User: The target is a nitrogen fixation protein from Paludibacterium denitrificans: MTIRPIEDRAMLIAVCAQNGHSVTPHAGKCCRFVQVELDEQDGRCVRSELLQIPATQRFQLHPDLADHPLRHAAVLIAGSMGDGLALRLKASGIVPVVTTESDPVSAAQAWWRKAVTTLEVCPAVSGHALDGSSGCHH

The starting minibinder is: SSERNKEFARRRFEKAYQNAVEFLRYYRENGLELSEEQYERLAEVFSDYAIMQGNSSLAKRLAKRENRDAVFSEILEAEDQ

Co-folded model of the target and the binder:
């Protein structure tokens, strides 16, 4: 299972979990991650696994991500991270995310829901979508 | 598929940011009031985008409601350049 290719419709999200079970701060110091595979169509958790990396491969000590164990993650989620790390992740094509969620799978699914539904609350401003007929913001 | 998923994630953040800027500009130019849900969502989008740009200071300001109107104005002014 751990060496199986990622399914065509699965999205890989890495969540910092230094204590092994909840989202932790300080992404640069983190050696343990919950890797969450989500179905990209509905956000269902296909599987989740705890990954431990060598301390020498912590992000703050290992700036080259080309051969990093987490190089295939689309998103990295943590309770906090430094700006330098966020920029390095972005340059490597990995979206950096900070969350207040405590459960790693829930945090990954919450990000996915925001990515999918962001436009629904703030619709495009063309046409009559903004006529405000409800007396508020519609 | 790894590269496709990375591009999907990045593109969604960029589109969400652009849509949020246009939405906010339209509402302010027309004197429309944001709902609380819209207000919170704009703050989330701008905060998430700020993190991705390595600007955690801006994201911290957005976490407090009292700072959001000033940050929204700063964002619109920067985008109007």

Where do they meet?

Expert: The structures and binding effects described here are all computed, not measured. The binder's first helix lies along target residues that include D8, A10, M11, R71 to A74, V95, W111 and L119. Its second helix reaches target K90, P96, V98 and K114, and its third touches target D83.

User: The first trial combines F13Y and F23L in the binder. Is this version a better binder than the starting design?

Expert: No, it is predicted to be far poorer. Binder F13 rests against target V95 and W111, while F23 only grazes target V121. The variant has no reliable docked position. Tyrosine may bring an unsatisfied hydroxyl into a nonpolar patch, but either substitution could be responsible.

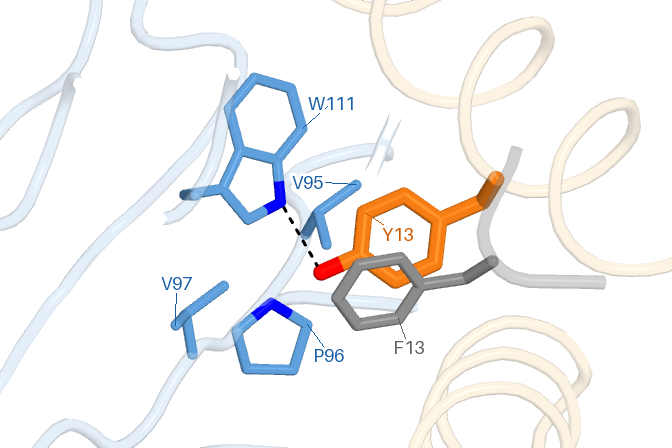
F13Y near target V95 and W111, with the old side chain gray, the new one orange and target residues blue. In every panel, a dashed line is a polar contact in that particular model; only those that persist from model to model count as bonds in the text.

User: How does A9D affect the bound state?

Expert: It is strongly destabilised in the prediction, with no convincing placement of the binder. In the first helix, A9 lightly touches target A74, V75, V95 and W111. Aspartate is larger and charged, and probably pays heavily for shedding water among these hydrophobic neighbours.

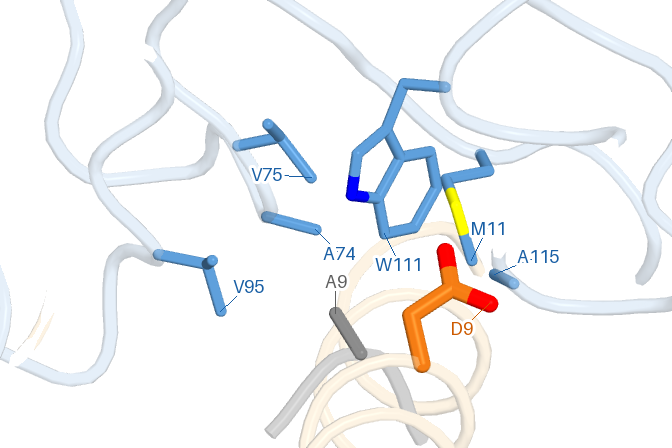
A9D, overlaid on the earlier pose, with target A74, V75, V95 and W111.

User: Verdict on K6E with V45N?

Expert: Predicted to be very detrimental. Binder K6 hydrogen-bonds to the backbone of target R71 and lies against H72, A73, A74 and G93. V45, in the second helix, has no lasting target contact. The variant finds no dependable binding mode. Glutamate cannot donate a hydrogen bond to a backbone carbonyl, which may matter, though V45N could also contribute.

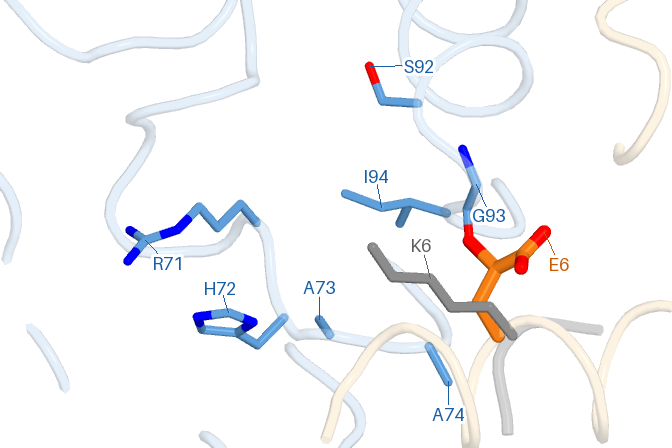
K6E beside target R71 to A74 and G93.

User: Does Y27H weaken or strengthen the binder's grip?

Expert: Neither, the modelled grip is essentially unchanged, so the starting design remains the running best. At this position in the first helix, neither ring keeps steady contact with the target, so there seems little to lose or gain.

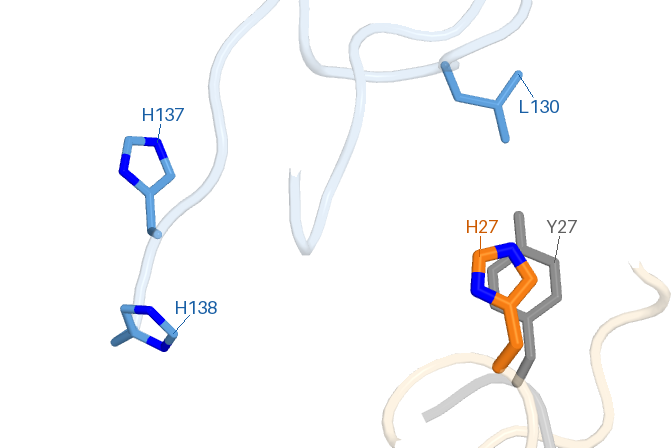
Y27H with target L130, H137 and H138.

User: Compared with the running best, does L32V improve binding?

Expert: No, predicted binding is on a par. Neither leucine nor the shorter valine engages the target consistently from this binder loop. Elsewhere, binder R41 gains a hydrogen bond to the backbone of target T117, without a clear benefit.

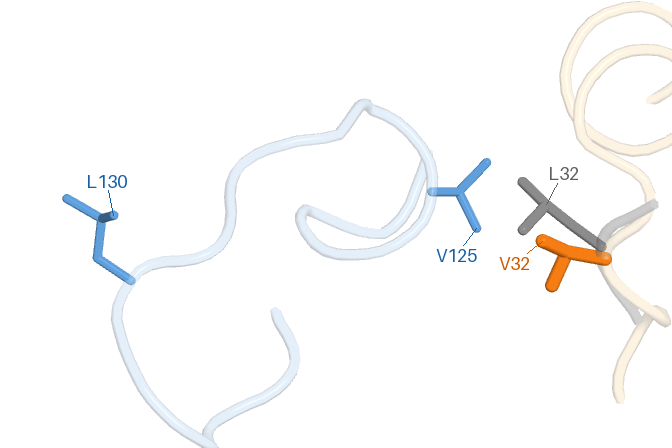
L32V with target V125 and L130.

User: Is S2L with M52Q a neutral change?

Expert: No, it is predicted to be severely detrimental, leaving the binder's placement uncertain. Binder S2 touches and hydrogen-bonds to target H72, and M52, in the second helix, nestles against target K90 and P96. Leucine lacks the hydroxyl, and glutamine makes a greasy side chain polar. Either loss could explain the result.

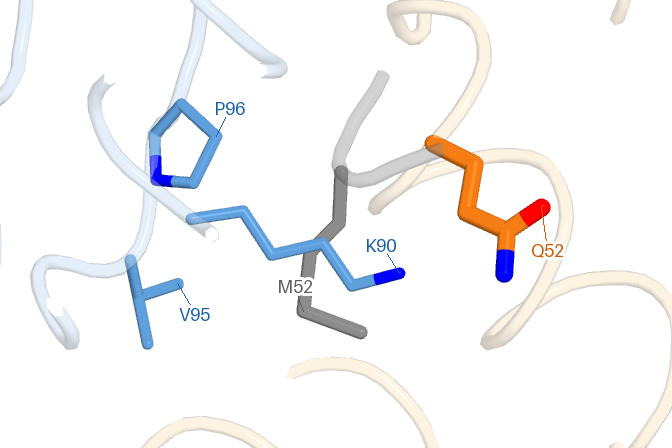
M52Q, overlaid on the earlier pose, with target K90, V95 and P96.

User: Is the N5F version a better binder than the running best?

Expert: No, it is computed to be much poorer. Binder N5 hydrogen-bonds to the backbone of target A10. Phenylalanine cannot make that bond and finds no stable contact in its place, and the binder shifts. The asparagine amide probably helps hold the start of the first helix in position.

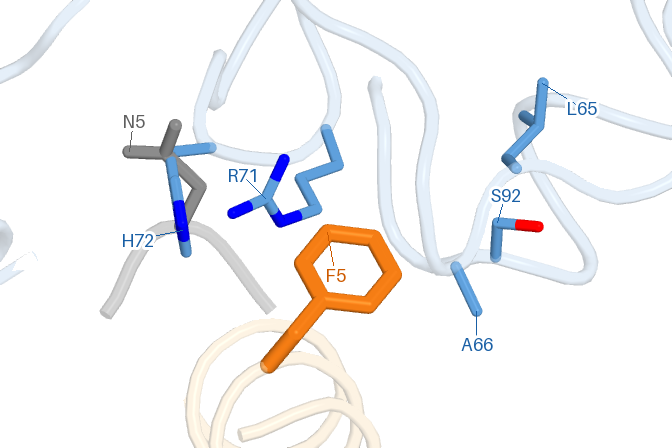
N5F, with the old binder overlaid on the new pose, and target L65, R71 and H72.

User: What do K6Q and F23N together do to the bound state?

Expert: Its predicted stability is about the same. Binder Q6 keeps the bond to the backbone of target R71, adds one to A73 and still lies against A73, A74 and G93, though no longer H72. N23 settles against target V121, while binder Y27 picks up target V121, C122 and P123. Glutamine, unlike glutamate, can donate hydrogen bonds, which may be why this pair is tolerated.

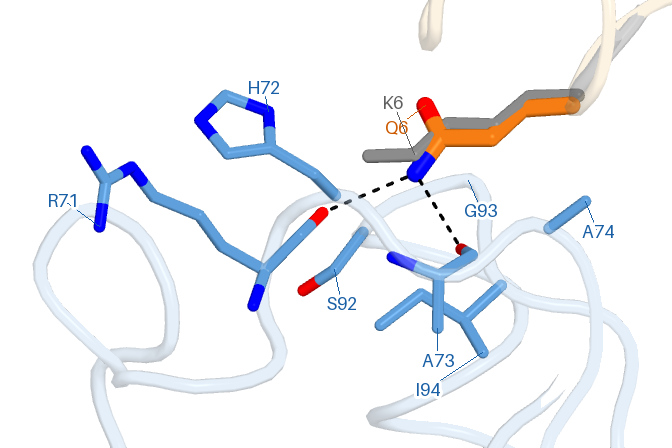
K6Q beside target R71 to A74 and G93.

User: Verdict on F23M?

Expert: Neutral, by prediction. Where phenylalanine only brushes target V121, flexible methionine rests against both L119 and V121. Binder E44 gains a salt bridge to target K114, but binder N19 loses target L119. These changes may offset one another.

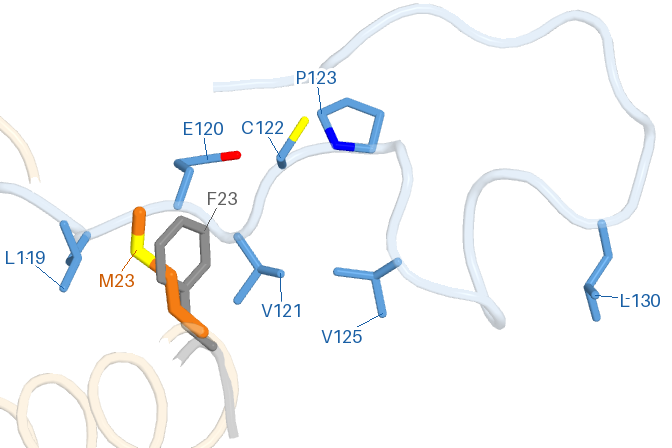
F23M with target L119, V121 and C122.

User: Does E33Y strengthen or weaken the grip?

Expert: It greatly weakens the predicted grip, and no trustworthy complex emerges. E33 sits in a binder loop with no sustained target contact, so the contacts do not explain this result.

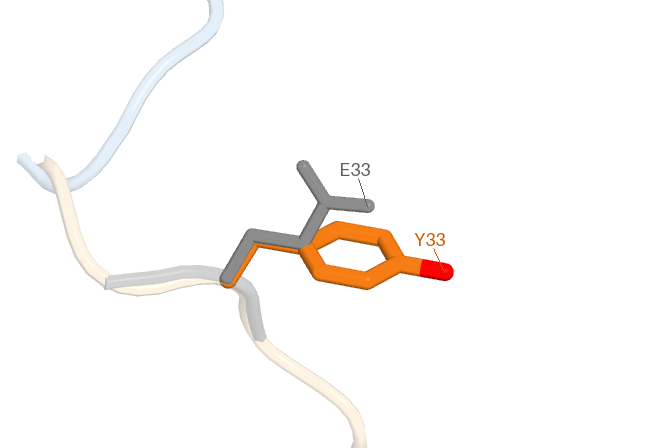
E33Y, overlaid on the earlier pose, with no target residue close enough to draw.

User: Does A16E improve binding over the running best?

Expert: No, predicted binding declines. A16, in the first helix, has no steady target contact, and glutamate only skims target K114. It is binder E44 that gains a salt bridge to that lysine, while binder N19 loses target L119. The longer, charged side chain may fit poorly here despite the opposite charge nearby.

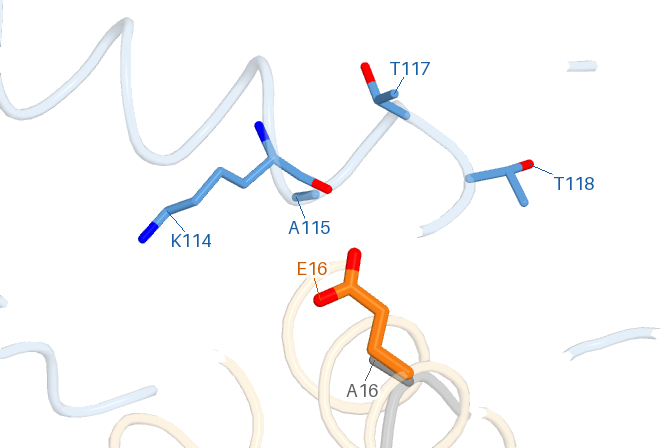
A16E with target K114, A115 and T118.

User: Is F13Y with I51M neutral for binding?

Expert: No, the pair is expected to be highly detrimental. Binder F13 contacts target V95 and W111, and I51, in the second helix, leans on target V98. The variant has no well-defined pose. Both trials containing F13Y fare badly, casting suspicion on the hydroxyl, but neither isolates it.

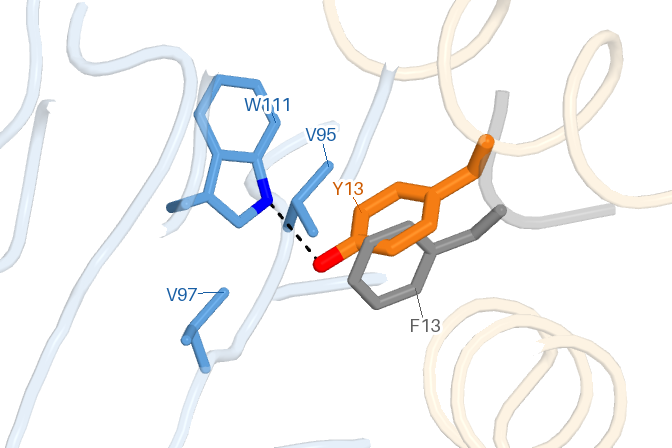
F13Y with target V95, V97 and W111.

User: Is the R12Y version a better binder than the running best?

Expert: No, it is modelled as far poorer. Binder R12, in the first helix, just reaches target A115 and V116. Tyrosine presses against target V95, W111, A115 and T118, but with the binder in a different pose. The rigid ring may not fit the original arrangement, and closer local packing need not mean a better complex.

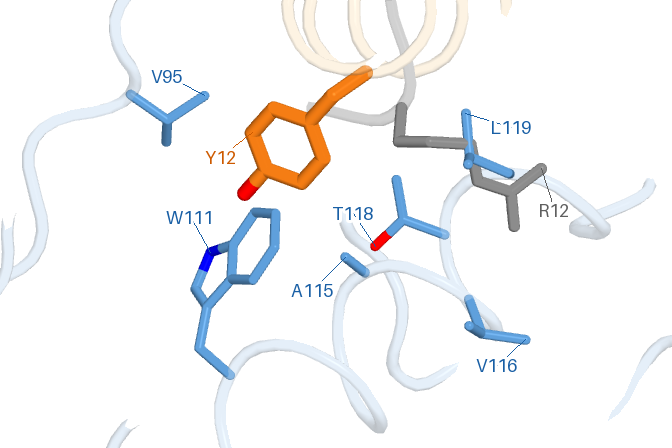
R12Y with target V95, W111, A115 and T118.

User: How does F8R affect the bound state?

Expert: It is predicted to be stabilised, and this becomes the running best. Binder F8, in the first helix, lies against target M11. Arginine keeps that contact and also reaches target E40. Binder R12 gains a salt bridge to E40, while binder F13 loosens from target V95. Positive charge plausibly suits this acidic edge of the site, although the new salt bridge belongs to R12.

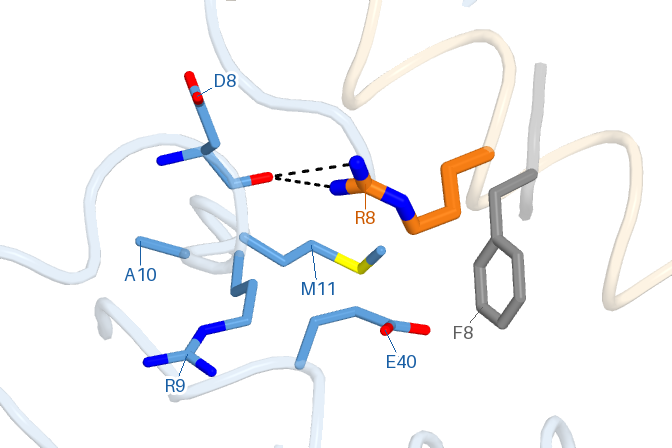
F8R with target D8, M11 and E40.

User: Verdict on adding F13L and N19V?

Expert: Beneficial in the prediction, so both join F8R in the running best. Binder F13 by now only grazes target V95, and leucine lightly touches V95 and W111. Further along the helix, N19 contacts target T118 and L119 and hydrogen-bonds to the L119 backbone. Valine gives up the bond but keeps both contacts.

Elsewhere, binder S1, A9 and R12 gain target D8, A74 and W111 respectively, while binder R8, R12 and F23 lose target M11, V116 and L119. Compact nonpolar side chains may let the helix sit better, but neither substitution can be credited alone.

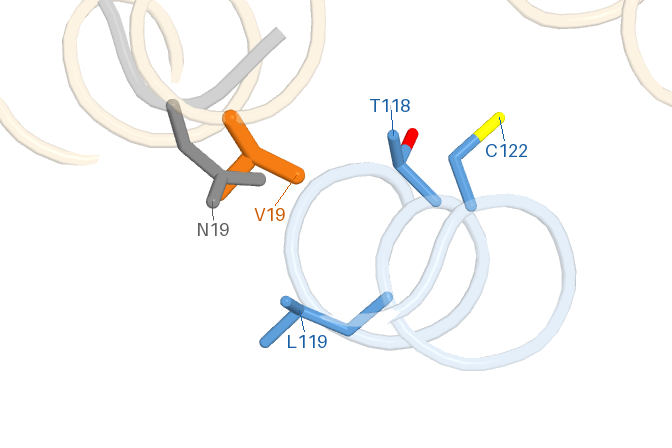
N19V with target T118, L119 and C122.

User: Does R8W weaken or strengthen the grip?

Expert: Neither, the computed grip is much the same, so R8 stays. Arginine lies against target E40, whereas tryptophan spreads over target M11, W111, A115 and V116, and the binder shifts. Binder R4 trades its salt bridge with target D8 for one with E40 and bonds to the D8 backbone. Binder N5 gains target M11, but S1 and N5 lose hydrogen bonds to target D8 and E7. Added hydrophobic contact may balance the lost polar ones.

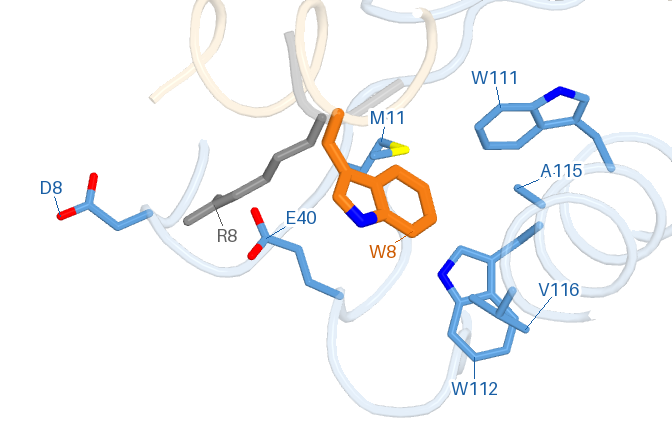
R8W with target M11, E40, W111, A115 and V116.

User: Which design is best overall?

Expert: The one carrying F8R, F13L and N19V, which is predicted to bind far better than the start, with a confidently modelled interface: SSERNKERARRRLEKAYQVAVEFLRYYRENGLELSEEQYERLAEVFSDYAIMQGNSSLAKRLAKRENRDAVFSEILEAEDQ

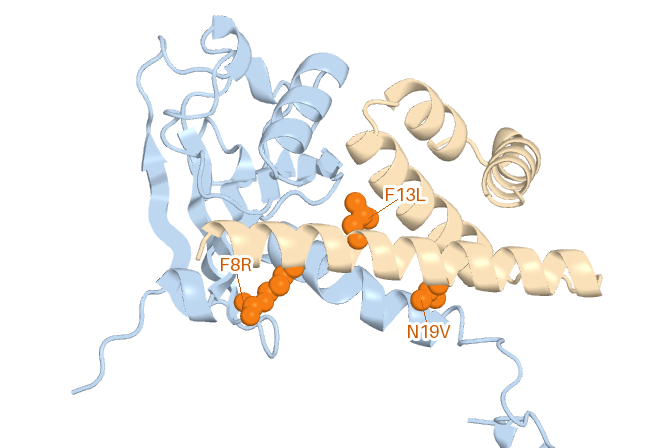
The final complex, with the target pale blue, the binder pale orange and the changed side chains as orange spheres.

User: What does this target want from a binder?

Expert: The predictions favor a first helix anchored by polar groups: binder S2 at target H72, N5 at the backbone of target E7 and A10, and a hydrogen-bond donor at position 6 for the backbone of target R71. Binder R4, R8 and R12 face acidic target D8 and E40, though tryptophan does about as well at position 8. They also favor small A9 and A16 and, as a pair, nonpolar L13 and V19. Position 23 accepts methionine as readily as phenylalanine.

Beyond that helix, the model pairs binder R41 with target T117, D48 with target K114, hydrophobic I51 and M52 with target P96, Q53 with target K90, and S56 with target D83, though none is tested alone.

The predictions argue against acidic side chains at binder positions 9 and 16, phenylalanine at 5, and tyrosine at 12 or 33. Glutamate at 6 and tyrosine at 13 are also suspect, but appear only alongside other substitutions.